A glutamate in a loop, next to a largely hydrophobic helical surface, marked the binding site on the target, a DUF721 domain-containing protein from unclassified Alphaproteobacteria. The binder was a 125-residue nanobody, numbered sequentially and not by an antibody scheme. All structures and binding effects were computed, not measured.

Target sequence: MKNFKKINELFSNITKQIYKRHDNNFLIILDNWKLIVGNHLSNKSFPKKLNKDNTLIVMVDNEYLLDFQYQTENFKKKINALLESNTICKIKY

Starting nanobody: QVQLVESGGGVVQPGRSLRLSCAASGSTGITLRMGWYRQAPGKQRELVASILYGGIIINYADSVKGRFTISRDNSKNTMYLQMNSLKPEDTAVYYCYALVAFEDSGGPYDWYLYWGQGTQVTVSS

A model of the two together, with the target as the first chain:
Amino acid sequence: MKNFKKINELFSNITKQIYKRHDNNFLIILDNWKLIVGNHLSNKSFPKKLNKDNTLIVMVDNEYLLDFQYQTENFKKKINALLESNTICKIKY
Amino acid sequence: QVQLVESGGGVVQPGRSLRLSCAASGSTGITLRMGWYRQAPGKQRELVASILYGGIIINYADSVKGRFTISRDNSKNTMYLQMNSLKPEDTAVYYCYALVAFEDSGGPYDWYLYWGQGTQVTVSS
């Protein structure tokens, strides 16, 4: 099953203006968020923005913030393995 | 558990072509990325080409751009590397690899990097 059905439905009627080069990395992260953080934490969070300095901004329900902070290095490793680079330097919540 | 089996290597003259295949078998994880690395004698393993899940993003090493083409048949769980205009510097053992995620019962995914055994490609006159 393709993981971007929801994204396609959301943007089917909108121009593709978010397909800038930097935004490709963000879209890859967004499309694979569940695989990166797991089923449970993906329901309590979403990636909001990838800054130009390669800081990933993540919105997290407050009651799960410590869980996310504890696993930050694991999430960075997964994201960078997915991008096959050392692109993400930090995650902010 | 995933097993990767390469095939298609051999000895060819410069300017000729080879097509490598990498068949994946085993448990039903989600393949996030597949690709090819190569290692020449005395050198470090280097990336040749890779495909991100779904085929959306394809990367090539500069030394092979325009000559090599990576492709994937998801229905067969098989990846291919078409190598055209081969040069002596392409001589190496070629390894396929796969980054695979396995779901634990509603928990986090465990990610594994799998390697094939390698197939020799030799380009010499």
């Amino acid at each position: 099953m393709k993981n971007f059905k929801k994204i396609n439905e959301l943007f089917s009627n909108i121009t593709k203006q978010i397909y800038k080069r930097h935004d490709n990395n963000f879209l890859i992260i967004l499309d694979n968020w569940k695989l990166i953080v797991g089923n449970h934490l993906s329901n309590k969070s979403f990636p909001k923005k990838l800054n130009k300095d390669n800081t990933l901004i993540v919105m997290v329900d407050n009651e799960y913030l410590l869980d996310f902070q504890y696993q930050t290095e694991n999430f960075k490793k997964k994201i960078n393995a997915l991008l096959e680079s050392n692109t993400i330097c930090k995650i902010k919540y | 558990q995933v097993q990767l089996v390469e095939s298609g290597g051999g000895v060819v003259q410069p300017g000729r072509s080879l097509r490598l295949s990498c068949a994946a078998s085993g448990s039903t994880g989600i393949t996030l990325r597949m690709g090819w690395y190569r290692q020449a004698p005395g050198k470090q393993r280097e990336l040749v080409a890779s495909i991100l899940y779904g085929g959306i993003i394809i990367n090539y090493a500069d030394s092979v751009k325009g000559r090599f083409t990576i492709s994937r048949d998801n229905s067969k769980n098989t990846m291919y590397l078409q190598m055209n205009s081969l040069k002596p510097e392409d001589t190496a053992v070629y390894y396929c690899y796969a980054l695979v995620a396995f779901e634990d019962s509603g928990g986090p995914y465990d990610w594994y990097l799998y390697w094939g055994q390698g197939t020799q490609v030799t380009v010499s006159s």

In the starting model, that glutamate, Glu84, formed a salt bridge with binder Arg33 and hydrogen bonds with binder Ser50 and Tyr97. On the helical surface, binder Ile30, Tyr109 and Trp111 surrounded target Leu35, while binder Leu52 and Ile57 covered target Ile28. This nanobody was the first running best.

## Design 1: positions 103 and 109

Against the target, the Glu103→Tyr, Tyr109→Gln variant was predicted to perform worse than the running best. In CDR3, Glu103 had hydrogen-bonded to target Asn39, and Tyr109 had contacted target Leu35 and Lys78. The variant could not be placed reliably, so either substitution may have been responsible.

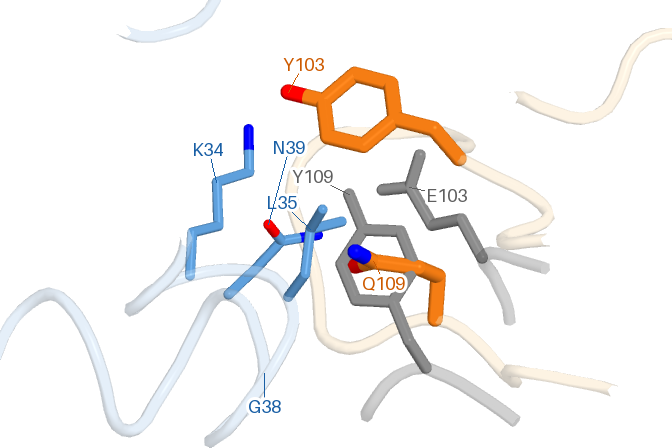
Glu103→Tyr and Tyr109→Gln are overlaid on the earlier pose, with old side chains gray, new ones orange, and target Lys34, Leu35 and Asn39 blue. In every panel, a dashed line is a polar contact in that particular model; the description keeps to bonds found in a majority of the models.

## Design 2: positions 57 and 59

With Ile57→Glu and Asn59→Leu in CDR2, the binder was expected to bind less avidly. Ile57 had rested on target Ile28, while Asn59 had only grazed target Glu84. No dependable pose emerged, but a charge beside Ile28 was plausibly unfavorable.

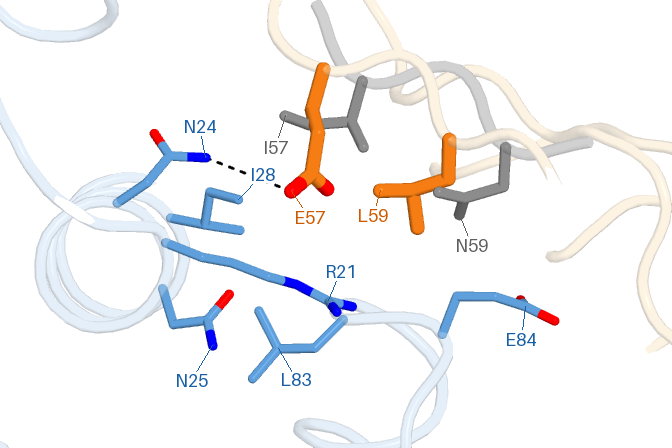
Ile57→Glu and Asn59→Leu are shown with target Arg21, Ile28 and Glu84.

## Design 3: position 53

When introduced into CDR2, Tyr53→Arg improved predicted binding. The tyrosine had made no stable contact, whereas the long, flexible arginine hydrogen-bonded to target Asn32. Binder Arg33 also gained a hydrogen bond to the backbone of target Ala81. Both bonds may have contributed, and this design became the running best.

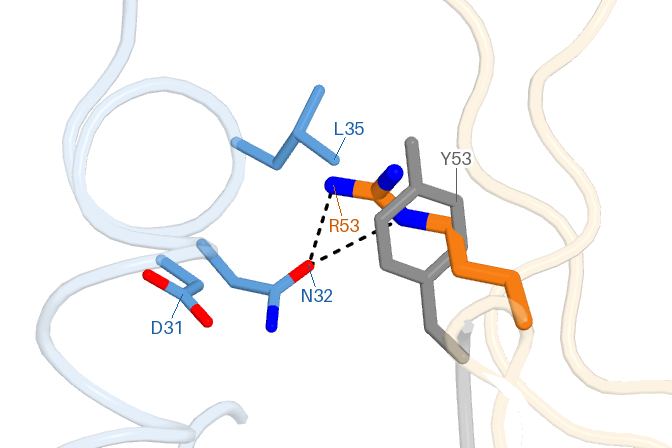
Tyr53→Arg is shown in the new pose with target Asp31, Asn32 and Leu35.

## Design 4: positions 58 and 113

The Ile58→Pro, Leu113→Asp variant performed far worse in the predictions than the running best. Ile58 had only skimmed the target, but Leu113 had packed against target Leu10 and Phe11 and shared a backbone hydrogen bond with Lys5. Proline may have distorted the CDR2 backbone, or aspartate may have disrupted that packing; without a reliable pose, the cause remained open.

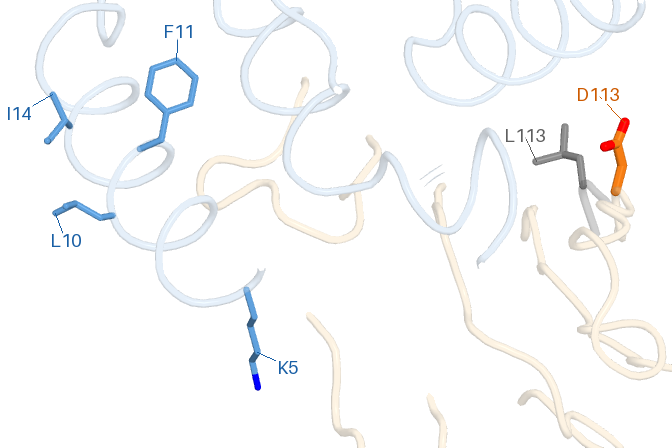
Leu113→Asp is shown with target Lys5, Leu10, Phe11 and Ile14.

## Design 5: position 97

With Tyr97→His, the binder was predicted to bind less avidly. The tyrosine had hydrogen-bonded to target Glu84, which the shorter histidine scarcely reached. Losing that bond with no replacement at Glu84 probably outweighed a new one between binder Arg53 and the backbone of target Asp31.

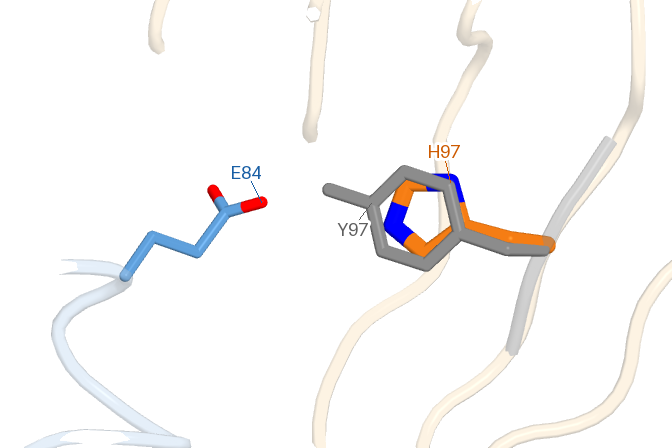
Tyr97→His is shown in the new pose with target Glu84.

## Design 6: positions 107 and 110

Introduced together into CDR3, Gly107→Leu and Asp110→Asn impaired modelled binding. Gly107 had shared a backbone hydrogen bond with target Asn39, and Asp110 had formed a salt bridge with target Lys6. Neither replacement held a contact. The pose also shifted, separating binder Tyr109 from target Lys34 and binder Trp111 from target Ile7.

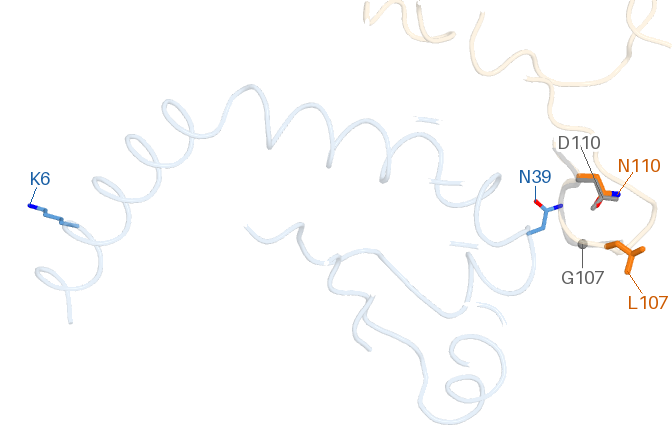
Gly107→Leu and Asp110→Asn are shown with target Lys6 and Asn39.

## Design 7: positions 58 and 108

Against the target, the Ile58→Leu, Pro108→Asn variant was predicted to outperform the running best. Leu58 packed against target Leu83, which isoleucine had only brushed, while position 108 stayed marginal near target Gly38. Leucine's different branching may have fitted better, although its effect was not isolated. Both substitutions were carried forward.

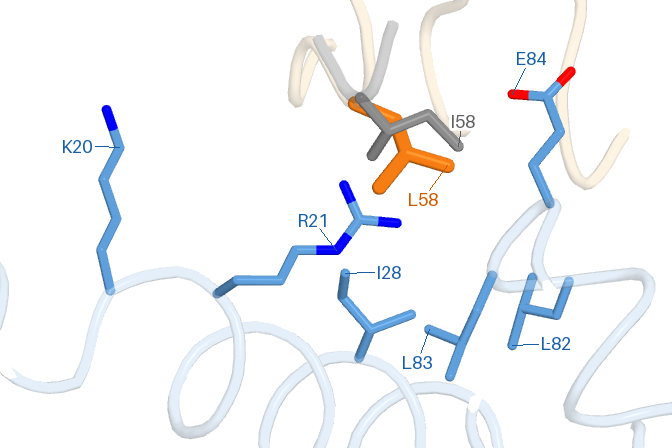
Ile58→Leu is shown with target Lys20, Leu82, Leu83 and Glu84.

## Design 8: positions 58 and 99

With Leu58→Ile and Leu99→Tyr, the binder was expected to bind far less avidly. The reversion removed the packing on target Leu83, and the bulkier Tyr99 hardly met target Ala81, on which leucine had rested. Binder Leu47 also lost contact with target Glu84, suggesting a looser fit along this whole stretch.

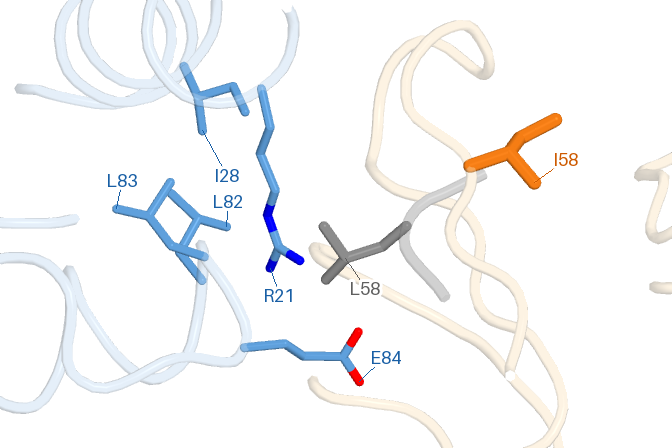
Leu58→Ile is shown with target Leu82, Leu83 and Glu84.

## Design 9: positions 33, 58, 99 and 109

In combination, Arg33→His, Leu58→Thr, Leu99→Ile and Tyr109→Ser severely impaired predicted binding, and no trustworthy pose was found. The original residues had engaged target Ala81 through Glu84 and the surface around Leu35. Histidine, shorter and mostly neutral, was unlikely to preserve the Glu84 salt bridge, but no single substitution could be blamed.

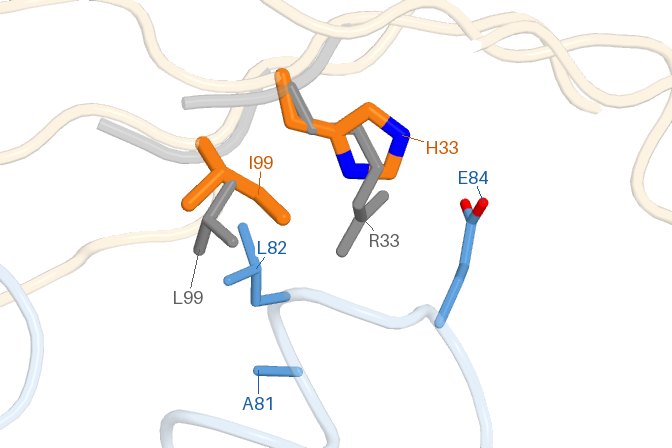
Arg33→His and Leu99→Ile are overlaid on the earlier pose with target Ala81, Leu82 and Glu84.

## Design 10: positions 30 and 52

The Ile30→Leu, Leu52→Asn variant was computed to perform far worse than the running best. Ile30 had lain against target Leu35, and Leu52 against target Ile28. The new pose was uncertain, though a polar amide probably suited the hydrophobic Ile28 surface poorly.

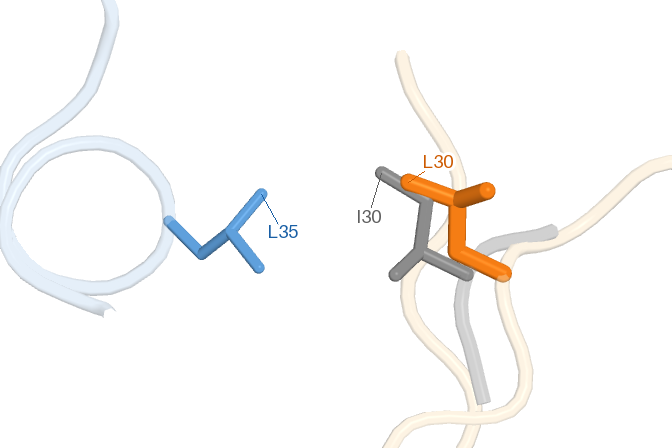
Ile30→Leu is overlaid on the earlier pose with target Leu35.

## Design 11: position 105

With Ser105→Ala, the binder was expected to bind much as before. Neither residue made a lasting target contact from this CDR3 position, so the hydroxyl appeared dispensable. The substitution was not retained.

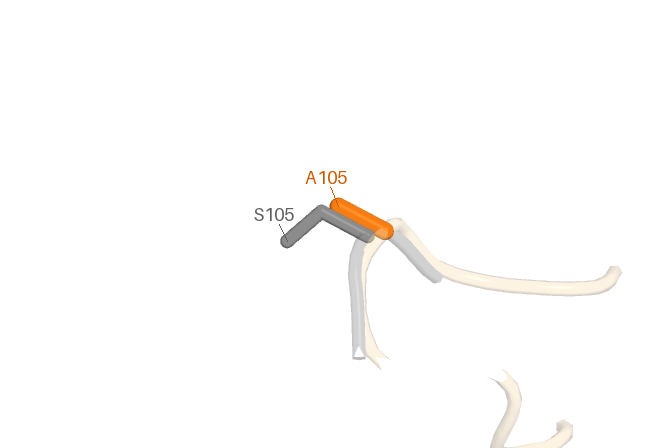
Ser105→Ala is shown with no target residue close enough to draw.

## Design 12: positions 30 and 52

When introduced into this binder, Ile30→Val and Leu52→Val had little effect on predicted binding. The smaller valines preserved the hydrophobic contacts with target Leu35 and Ile28, respectively. New packing elsewhere, including binder Ile56 on target Ile28, brought no evident benefit, and the running best was unchanged.

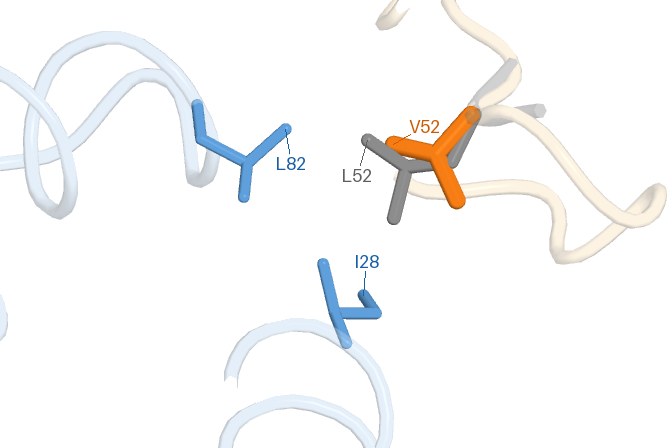
Leu52→Val is shown in the new pose with target Ile28 and Leu82.

## Design 13: positions 32, 53, 58 and 59

The variant carrying Leu32→Arg, Arg53→Ser, Leu58→Val and Asn59→His was predicted to perform far worse than the running best. Leu32 and Leu58 had packed against target Leu35 and Leu83, respectively. Arg53 had hydrogen-bonded to target Asn32, and Asn59 to target Arg21 and Glu84. With hydrophobic and polar contacts altered together and no credible pose, the effects were inseparable.

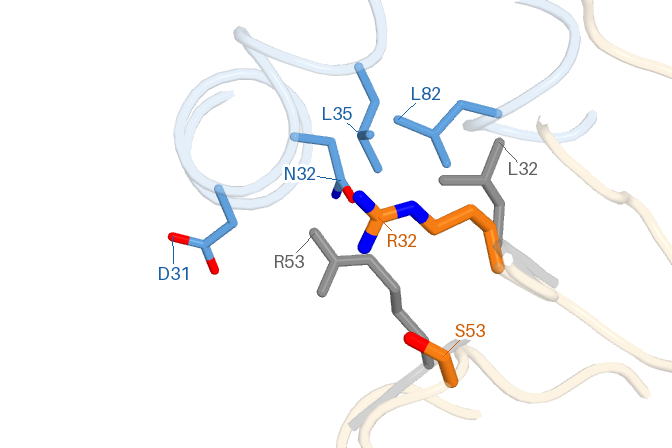
Leu32→Arg and Arg53→Ser are overlaid on the earlier pose with target Asp31, Asn32 and Leu35.

## Design 14: positions 33 and 109

With Arg33→Ile and Tyr109→Asn, the binder was expected to bind far less avidly, and its placement was unresolved. Isoleucine could not reproduce arginine's salt bridge to target Glu84 or its hydrogen bonds to the Ala81 and Leu82 backbone. Asparagine lacked the ring of Tyr109, which had covered target Lys34 and Leu35. Either loss may have mattered.

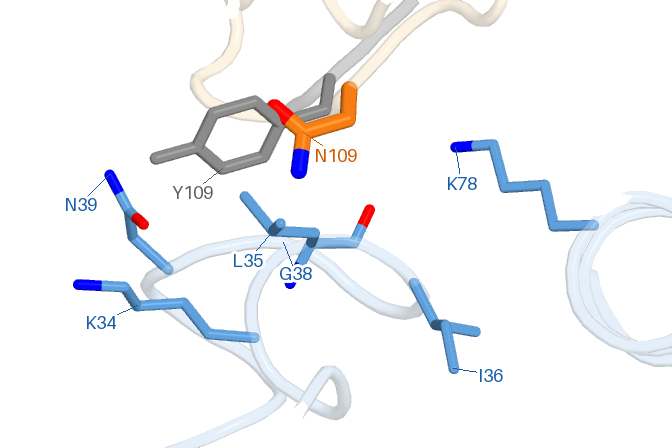
Tyr109→Asn is overlaid on the earlier pose with target Lys34, Leu35, Asn39 and Lys78.

## Design 15: positions 97 and 109

Together, Tyr97→Ser and Tyr109→Phe improved modelled binding, and both were carried forward. Phe109 kept the contacts with target Lys34, Leu35 and Lys78 but lost the hydrogen bond to Asn39. Ser97 gave up the bond to target Glu84, but binder Tyr37 formed one instead, a compensation not seen with His97. This exchange may have limited the cost, but the contacts did not explain the gain.

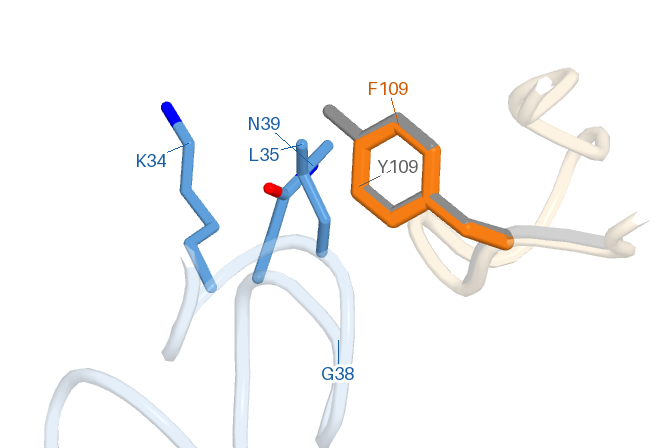
Tyr109→Phe is shown in the new pose with target Lys34, Leu35 and Asn39.

## Design 16: positions 30, 104, 109 and 113

The variant combining Ile30→Val, Asp104→Asn, Phe109→Tyr and Leu113→Asp was predicted to perform better than the running best, and replaced it. In a shifted pose, Tyr109 regained the hydrogen bond to target Asn39 and added packing on Gly38, a possible source of the gain. Val30 still met target Leu35, and position 104 remained unengaged. Asp113 lost leucine's contact with target Leu10; its tolerance here pointed tentatively to proline as the problem in design 4.

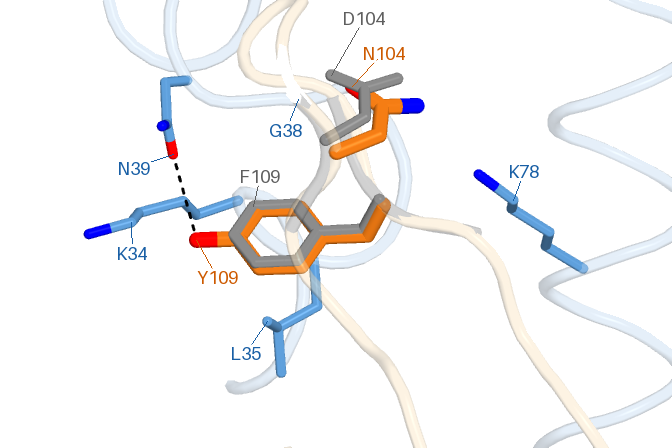
Phe109→Tyr and Asp104→Asn are shown with target Leu35, Gly38 and Asn39.

## Design 17: positions 56 and 111

With Ile56→Tyr and Trp111→Met, the binder was expected to bind less avidly. Trp111 had spanned target Leu35, Ile36, Lys78 and Leu82 and hydrogen-bonded to the Leu35 backbone, whereas methionine reached only Lys78. Binder Val30 also parted from Leu35. Position 56, previously unengaged, gained contacts with target Asn24 and Ile28, apparently too little to compensate.

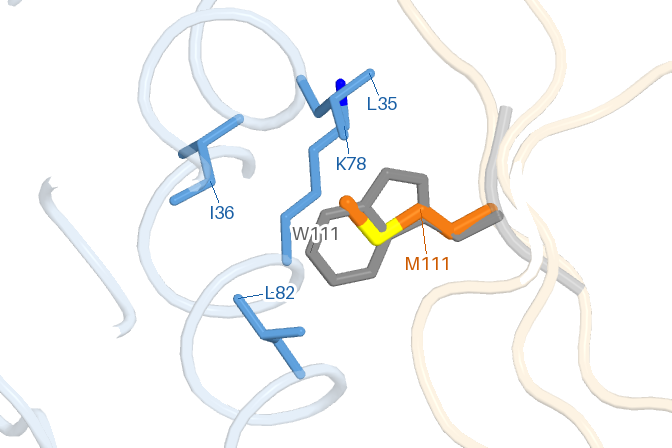
Trp111→Met is shown with target Leu35, Ile36, Lys78 and Leu82.

## Design 18: position 108

When introduced into CDR3, Asn108→Gly left predicted binding essentially unchanged and was not kept. Asparagine had only skirted target Val37, Gly38 and Gln71, and glycine stayed just within reach of Gly38, consistent with a peripheral position.

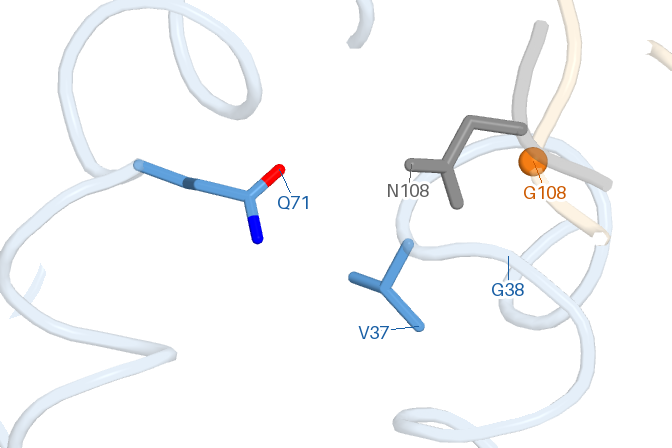
Asn108→Gly is shown with target Val37, Gly38 and Gln71.

## Design 19: position 30

Against the target, the Val30→Ile variant was predicted to perform on par with the running best. Both side chains packed against target Leu35, so the extra carbon appeared to add nothing. Val30 was retained.

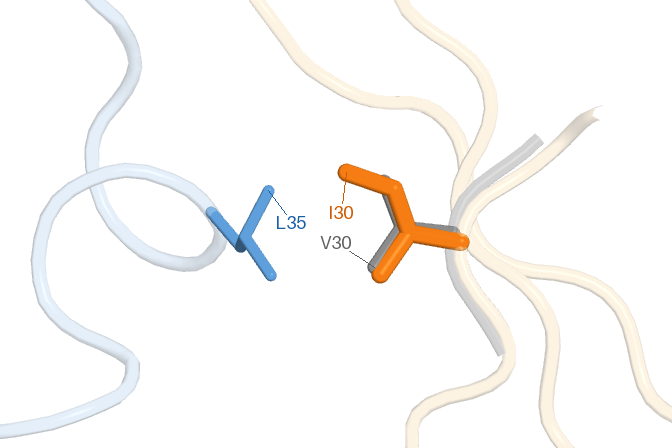
Val30→Ile is shown with target Leu35.

## Overall result and target preferences

Design 16 was the best overall, with a confidently modelled interface and far better predicted binding than the starting nanobody. It carried Ile30→Val, Tyr53→Arg, Ile58→Leu, Tyr97→Ser, Asp104→Asn, Pro108→Asn and Leu113→Asp.

Final sequence: QVQLVESGGGVVQPGRSLRLSCAASGSTGVTLRMGWYRQAPGKQRELVASILRGGIILNYADSVKGRFTISRDNSKNTMYLQMNSLKPEDTAVYYCSALVAFENSGGNYDWYDYWGQGTQVTVSS

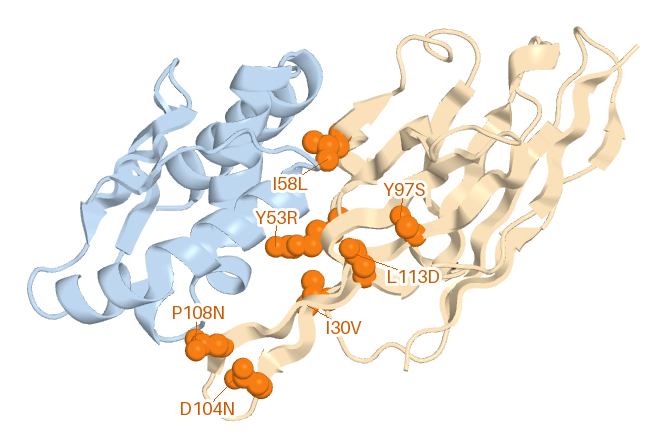
The final complex is shown with the target pale blue, the binder pale orange and side chains that differ from the start as orange spheres.

The predictions favored a binder that surrounded target Glu84 with a positive charge and hydrogen-bond donors, here Arg33 with Tyr37, Ser50 and Asn59. Around target Leu35 they favored large aromatics, with tryptophan at binder position 111 and tyrosine or phenylalanine at 109. Aliphatic residues completed the packing: valine or isoleucine at 30 and leucine at 32 for target Leu35, leucine or valine at 52 for Ile28, and leucine at 58 for Leu83. At the polar edges, binder Arg53 reached target Asp31 and Asn32, while binder Glu103 and the Gly107 backbone held target Asn39.

Binder positions 105 and 108 tolerated the changes tried. The predictions disfavored designs that removed Arg33 or Gly107, left a lost Glu84 hydrogen bond unreplaced, dropped the ring at 109 or 111, put polar residues at 32, 52 or 57, or placed proline or a β-branched residue at 58. Most of those designs combined several substitutions, so the individual liabilities remained inferences.